Substitutions in a minibinder against a DUF192 protein

The target was a DUF192 domain-containing protein from Acetobacteraceae, or possibly one domain of it: MTAVLGGAATSVVPVQAQETITKAQAELPTSSLVIRTKDGQAHHFTVELAKTPREQEVGEMFRTSLPKDRGMLFLWPHPQVSDMWMRNTLVPLDIVFIDATNHVHAIVENAVPRSEAILSSQGEVANTLELAGGVTAELGIQVGDEVSGASLKR

The starting design was an 85-residue minibinder: MTKPEEYLEIAIKEGDSLEFQLKHGGPTLYADATPENRDEYLEDIKLTLSDFPSIKLFMVVNGKKVEFKSKEEFDELYKLYLKLK

Predicted complex (target, then binder):
Amino acid sequence: MTAVLGGAATSVVPVQAQETITKAQAELPTSSLVIRTKDGQAHHFTVELAKTPREQEVGEMFRTSLPKDRGMLFLWPHPQVSDMWMRNTLVPLDIVFIDATNHVHAIVENAVPRSEAILSSQGEVANTLELAGGVTAELGIQVGDEVSGASLKR
Amino acid sequence: MTKPEEYLEIAIKEGDSLEFQLKHGGPTLYADATPENRDEYLEDIKLTLSDFPSIKLFMVVNGKKVEFKSKEEFDELYKLYLKLK
């Protein structure tokens, strides 16, 4: 006897993301930031400063482009594990985790647009920096490189 | 079965600085505001409520949580905190 659950449609409930953030935030105040690679070259960026919880939540969401010399610096109040995701993010990003001594702790290269997977620093960091996808590889930026800028804590 | 709630906690810290913790389905986010710049952070509550209508908001004093529903209510609770500290 074949047991048929006919007529009982298993409702496929799509994952309903409430539309709460629907557009990119306005450009945030910027600061200069420099990453010095092991070959001694200085790589300059103009980074937006994400300070408030909402600025940090929106991040680079819905941005349609990100120039290679631009980025967003997330300012954490204390060294902590930084978890990031690519929700609502339309362009690939390099995610650069920066430790309390202002050295690159870890890099996630070319984080996948729209992914809601959690990307973790897996160690305490003082800041997180989002750059255009692929730029860290292009410039030779590596774990251990020194980061400097007026917005970084000392 | 209880799922984690979405929340914004605002802890009053030494020197009357505010420590923010935002949890909404993904990474937990943290921020600090000094007494001098906190109004910018507190005005963001309105946008947070618009973005996350079901979010719970808490003021935290000495480890105790007090729920509030708007920036204006936070301001009232904060005035009470100042009278009683």

The site centered on a target helix bearing Pro53, Arg54, Gln56 and Glu57, beside loops carrying Ile21, Lys51, Thr52, Trp76 and Trp85. The binder met it mainly with its first two strands and second helix. All structures and binding effects described here were inferred by computation, not observed.

1. With P27F+Y41E, the binder's predicted affinity fell far below that of the starting design. Binder Pro27, in strand 2, had rested on target Met84 and Trp85, and Tyr41, in helix 2, on target Lys51 and Thr52. The mutant had no reliable bound structure, and neither substitution could be blamed alone.

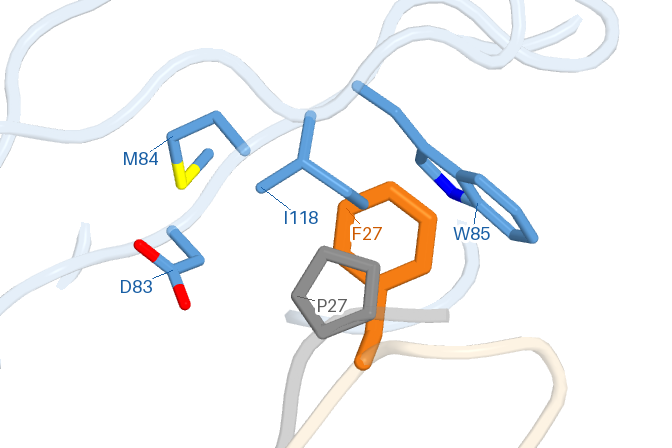
P27F overlaid on the earlier pose near target Met84 and Trp85, with the old side chain gray, the new one orange and target residues blue. Each close-up shows one of several predicted models, with close polar atoms joined by dashes; only those that persist from model to model count as bonds in the text.

2. D44N+F52L was predicted to impair binding severely. Binder Asp44, in helix 2, had hydrogen-bonded to target Thr52 beside Arg54, while the loop residue Phe52 touched target Ile21 and Glu57. Removing a negative charge near arginine, or losing an aromatic ring, may explain why no convincing complex emerged.

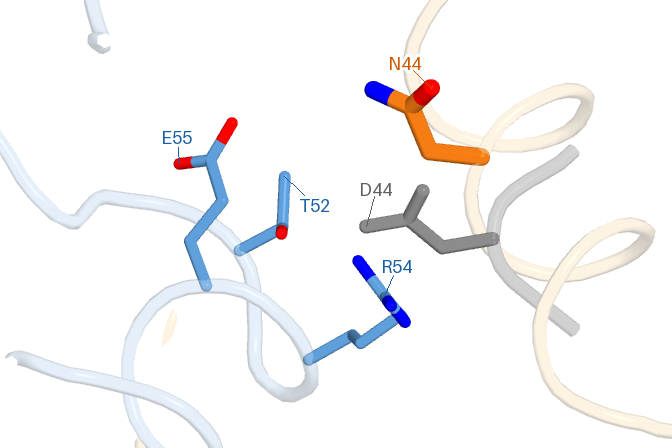
D44N on the earlier pose, near target Thr52 and Arg54.

3. The L29F+Y41K mutant's modelled grip was much looser than before, and its placement uncertain. Binder Leu29, in strand 2, had fitted against target Gln56, Glu57 and Trp76, where phenylalanine may have been too bulky. The new Lys41 also risked repelling target Lys51.

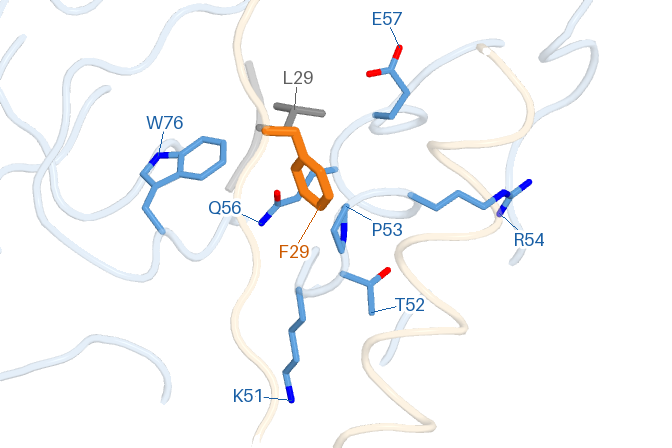
L29F on the earlier pose, near target Gln56, Glu57 and Trp76.

4. With A31L+D75E, computed affinity dropped sharply, leaving no dependable pose. Binder Ala31, in strand 2, had sat against target Thr52 and Pro53, whereas Asp75, in binder helix 3, made no lasting contact. Crowding by leucine seemed the likelier cause.

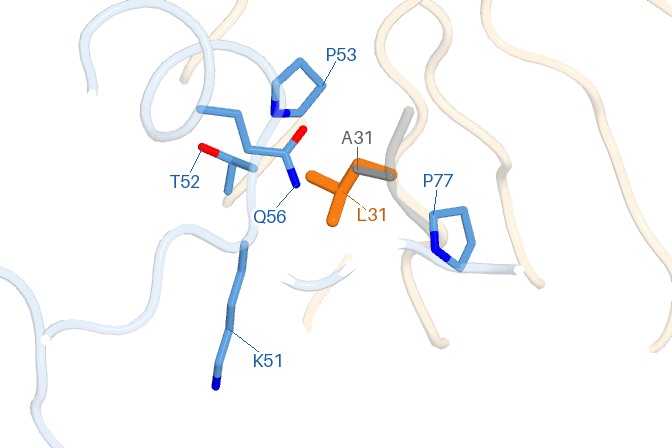
A31L on the earlier pose, near target Thr52 and Pro53.

5. L29A+V66T was predicted to improve binding, and this mutant replaced the starting design as the best design so far. Binder Ala29 touched target Pro53 instead of Gln56, Glu57 and Trp76, and binder Leu8 also reached that proline. Position 66, in binder strand 4, stayed out of the interface. The smaller alanine may have let the binder settle better against the target helix, although it was not tested alone.

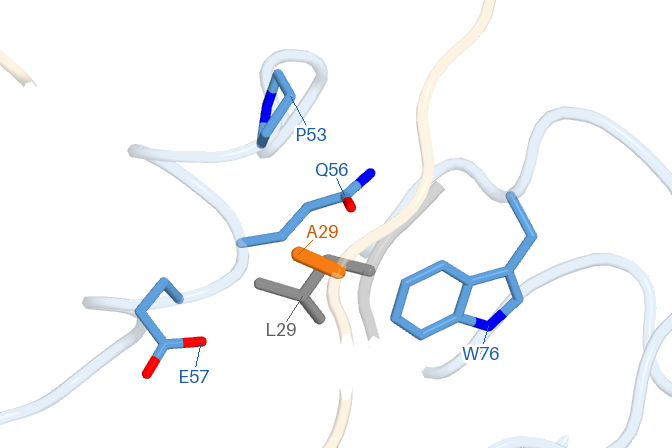
L29A near target Pro53, Gln56, Glu57 and Trp76.

6. The L22F+S54G mutant's predicted grip was far looser than that of mutant 5, with no clear binding mode. Binder Leu22, in strand 1, had lain against target Pro53 and Glu57, while Ser54 only grazed target Gln18. A larger ring might have crowded the site, or glycine might have slackened the binder loop.

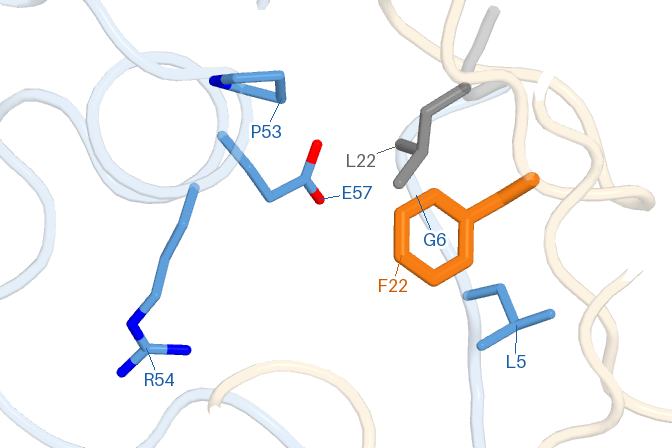
L22F near target Pro53, Arg54 and Glu57.

7. With D32V+D51R, expected affinity fell steeply, and the complex became ill defined. Binder Asp32, in strand 2, had hydrogen-bonded to target His78, and Asp51, in helix 2, had formed a salt bridge with target Arg54. Valine's side chain cannot hydrogen-bond, and arginine presumably turned attraction into repulsion.

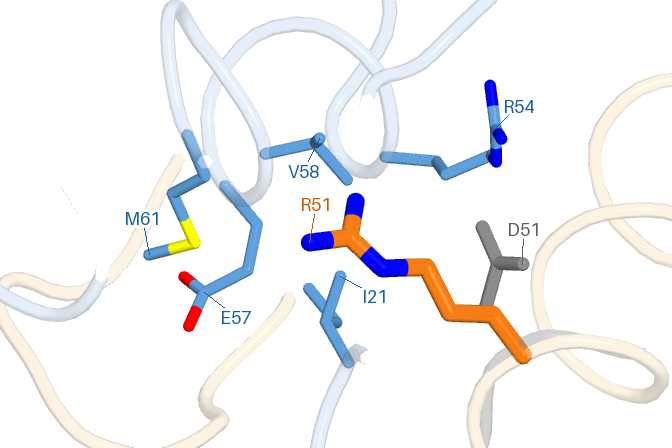
D51R on the earlier pose, near target Ile21 and Arg54.

8. F20I+A31G was expected to weaken binding greatly. Binder Phe20, in strand 1, and Ala31 had both touched target Pro53. The mutant could not be placed reliably, perhaps because both substitutions removed nonpolar surface from around the proline ring.

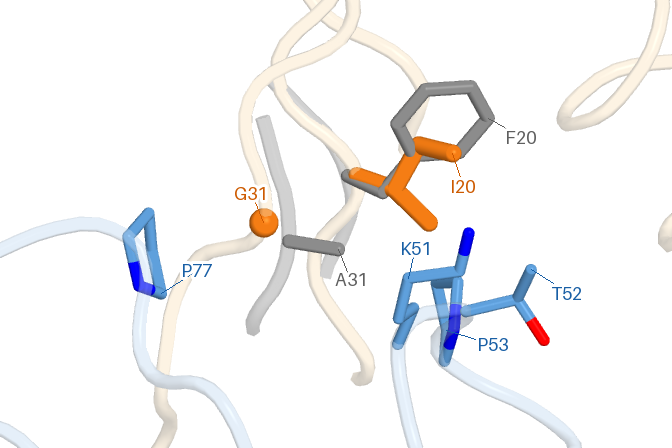
F20I and A31G on the earlier pose, near target Thr52 and Pro53.

9. The P27F+E40Q mutant's computed grip was much looser than before. Binder Phe27 kept target Met84 and Trp85 but exchanged Asp83 and Ile118 for Gln56 and Glu57. In helix 2, binder Gln40 lost the salt bridge that glutamate had made with target Lys51, and binder Leu8, Leu22 and Ala29 all left target Pro53. These losses apparently outweighed new hydrogen bonds to target Asp83 and Arg87.

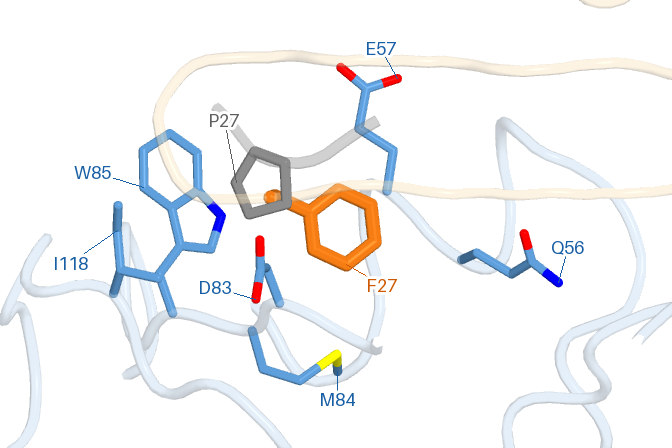
P27F near target Gln56, Glu57, Met84 and Trp85.

10. With L22F+F52H, predicted affinity plunged, and no trustworthy complex remained. Binder Leu22 and Phe52 had both contacted target Glu57, with Phe52 also meeting target Ile21. The more polar histidine may have suited isoleucine poorly, while Phe22 again risked crowding.

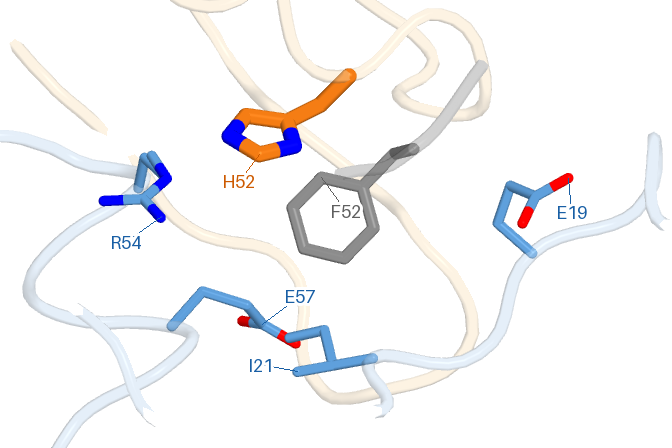
F52H on the earlier pose, near target Ile21 and Glu57.

11. Y41M+L47Q was predicted to impair binding badly. In binder helix 2, Tyr41 had covered target Lys51 and Thr52, and Leu47 had leaned on target Arg54. The new contacts were uncertain, but flexible methionine and polar glutamine may have reproduced this packing poorly.

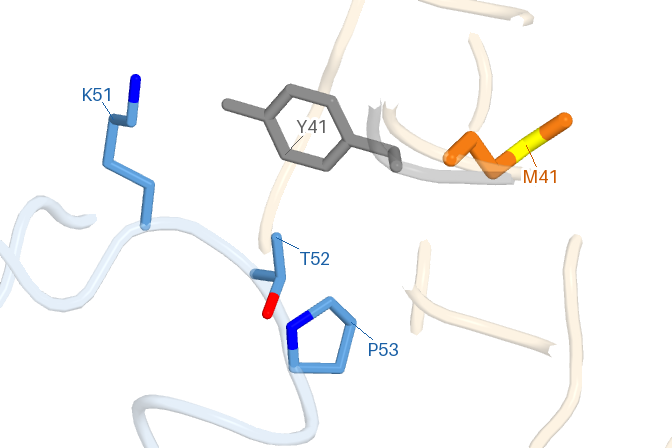
Y41M on the earlier pose, near target Lys51 and Thr52.

12. The Y41Q+S54Y mutant's expected grip was far looser, and its position unresolved. Glutamine removed the binder's ring from target Lys51 and Thr52, while tyrosine added bulk where binder Ser54 had merely brushed target Gln18. Either could have been responsible.

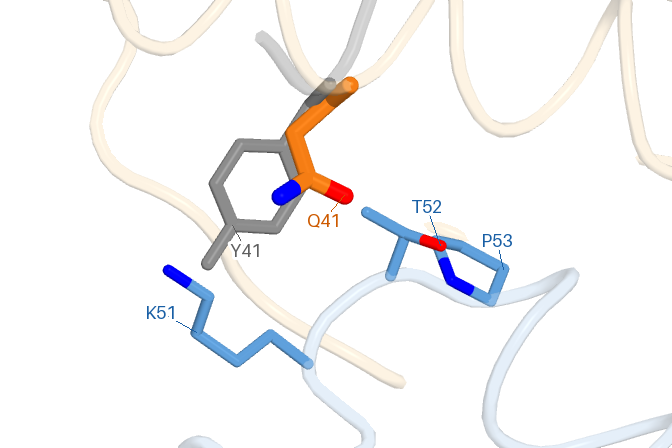
Y41Q on the earlier pose, near target Lys51 and Thr52.

13. With G25I+T48W, modelled affinity fell heavily. The binder's loop residue Gly25 had skimmed target Trp85 and Arg87, and Thr48, in helix 2, had skimmed target Arg54. No credible pose survived, suggesting that light contact need not mean room for a large side chain.

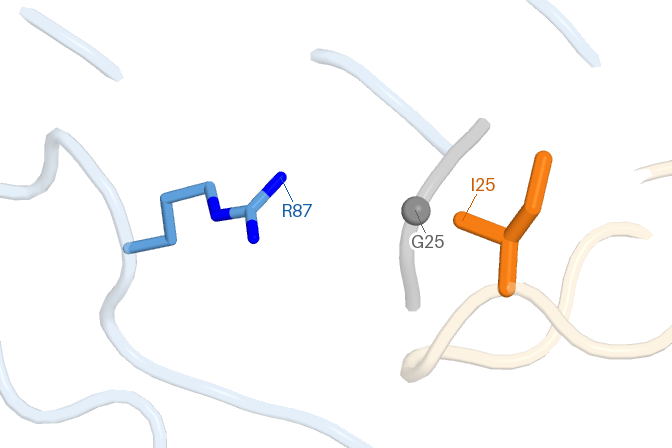
G25I near target Arg87.

14. A29R+E40Y was computed to damage binding severely, and gave no settled arrangement. Binder Ala29 had touched target Pro53, and Glu40 had paired with target Lys51. Arginine may have overfilled the first site, while tyrosine could not supply the charge for the second.

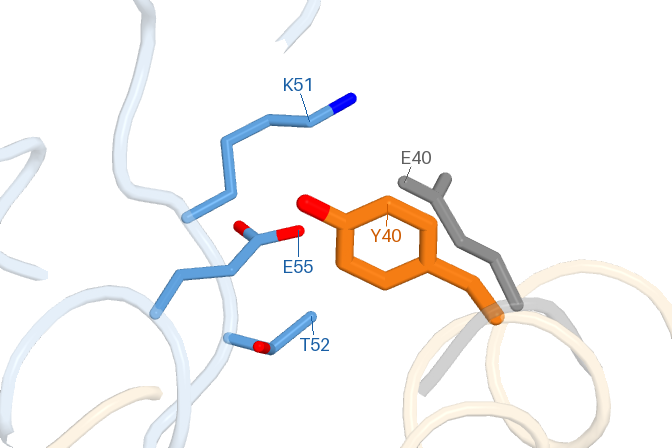
E40Y on the earlier pose, near target Lys51 and Glu55.

15. The D16L+P27F mutant's predicted grip was far tighter than that of mutant 5, making it the best design so far. Binder Phe27 gave up target Asp83 and Ile118 but spanned Gln56, Glu57, Trp76, Met84 and Trp85, whose tryptophans and methionine plausibly suited an aromatic ring. Binder His24 gained hydrogen bonds to target Glu19 and Glu57, although binder Leu8 and Phe20 left target Pro53. Position 16, in a binder loop, made no steady contact before or after, so contacts did not explain its role. Since P27F had fared badly in mutants 1 and 9, its value appeared to depend on the accompanying residues.

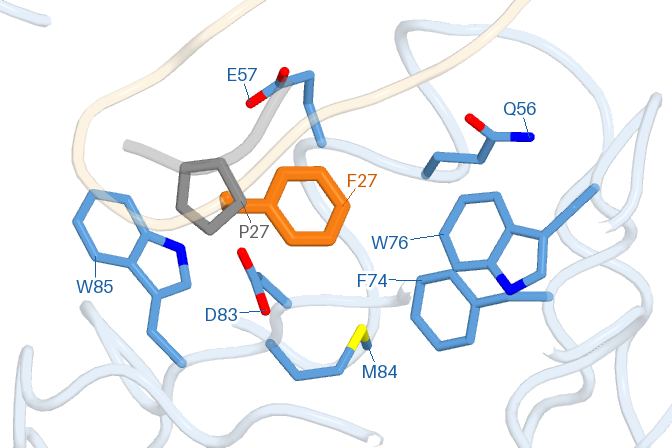
P27F near target Gln56, Glu57, Trp76, Met84 and Trp85.

16. With Y30S+S50A, computed affinity fell far below that of mutant 15. In strand 2, binder Ser30 kept the backbone hydrogen bond to target Gln56 and contact with Pro77, but lost tyrosine's reach to Trp76 and Gln80. Binder Phe27 also left target Trp76. Because Ser50, in binder helix 2, had only grazed target Thr20, the missing ring was the likelier cause.

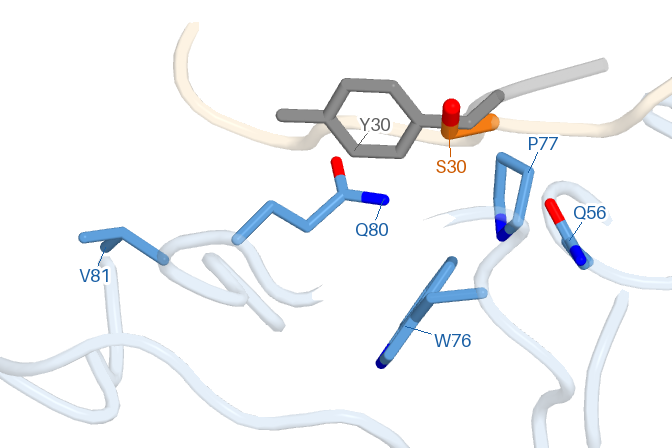
Y30S near target Gln56, Trp76, Pro77 and Gln80.

17. G25N+F52W was predicted to impair binding greatly, leaving the pose in doubt. Binder Phe52 had by now nestled among target Glu19, Ile21, Glu57, Val58 and Met61, a pocket perhaps too small for tryptophan. Replacing binder Gly25 could also have strained the loop beside target Trp85.

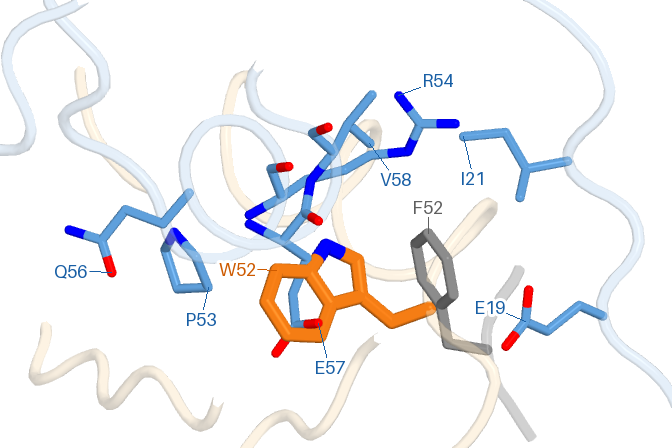
F52W on the earlier pose, near target Ile21, Glu57 and Val58.

18. The Y41F+F52Y mutant's modelled grip was much looser than before. Binder Phe41 kept target Thr52 but traded Pro53 for Lys51, while binder Tyr52 lost target Val58 and Met61. Binder Phe27 and Thr48 also parted from target Trp76 and Arg54, respectively. The added hydroxyl may have suited the nonpolar part of the pocket poorly, although removing the other hydroxyl could also have mattered.

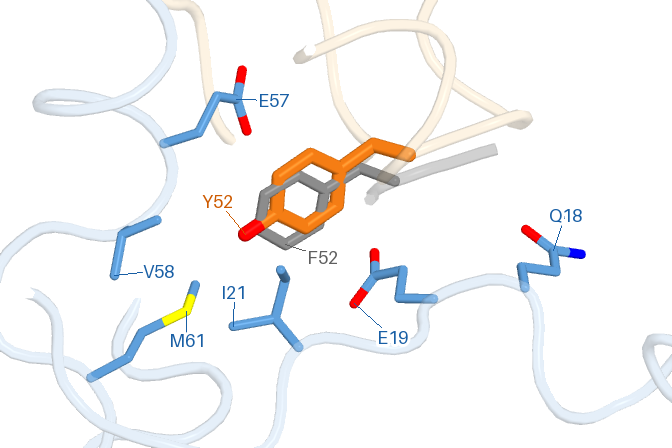
F52Y near target Ile21, Val58 and Met61.

The best design overall was mutant 15, which carried D16L+P27F+L29A+V66T and was predicted to bind far better than the starting design: MTKPEEYLEIAIKEGLSLEFQLKHGGFTAYADATPENRDEYLEDIKLTLSDFPSIKLFMVVNGKKTEFKSKEEFDELYKLYLKLK

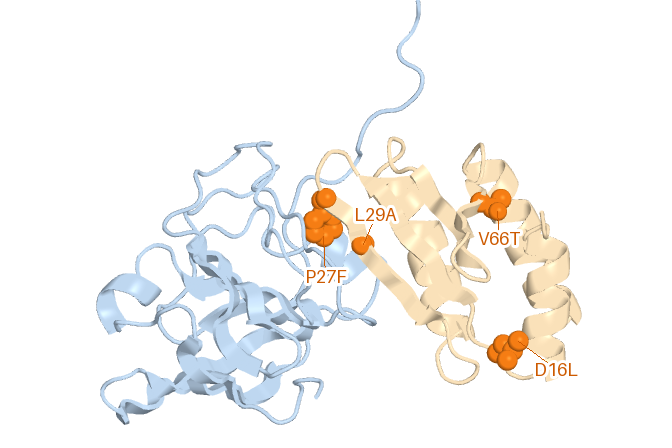
The final complex, with the target pale blue, the binder pale orange and side chains that differ from the start as orange spheres.

The predictions favored a binder with aromatic side chains at distinct patches: Phe27 against target Trp76, Met84 and Trp85, Tyr30 against target Trp76 and Pro77, Tyr41 against target Thr52 and Pro53, and Phe52 against target Ile21, Val58 and Met61. Along the target helix they favored compact nonpolar residues, namely binder Leu22, Ala29 and Ala31. Polar links completed the interface, joining binder His24 to target Glu19 and Glu57, and binder Asp32, Asp44 and Asp51 to target His78, Thr52 and Arg54, respectively.

The predictions disfavored added bulk at binder positions 22, 25, 29, 31 and 48, positive charge facing target Lys51 or Arg54, and every tested replacement of binder Tyr30, Glu40, Tyr41 or Phe52. Because substitutions always came in pairs, each preference for a single position remained an inference.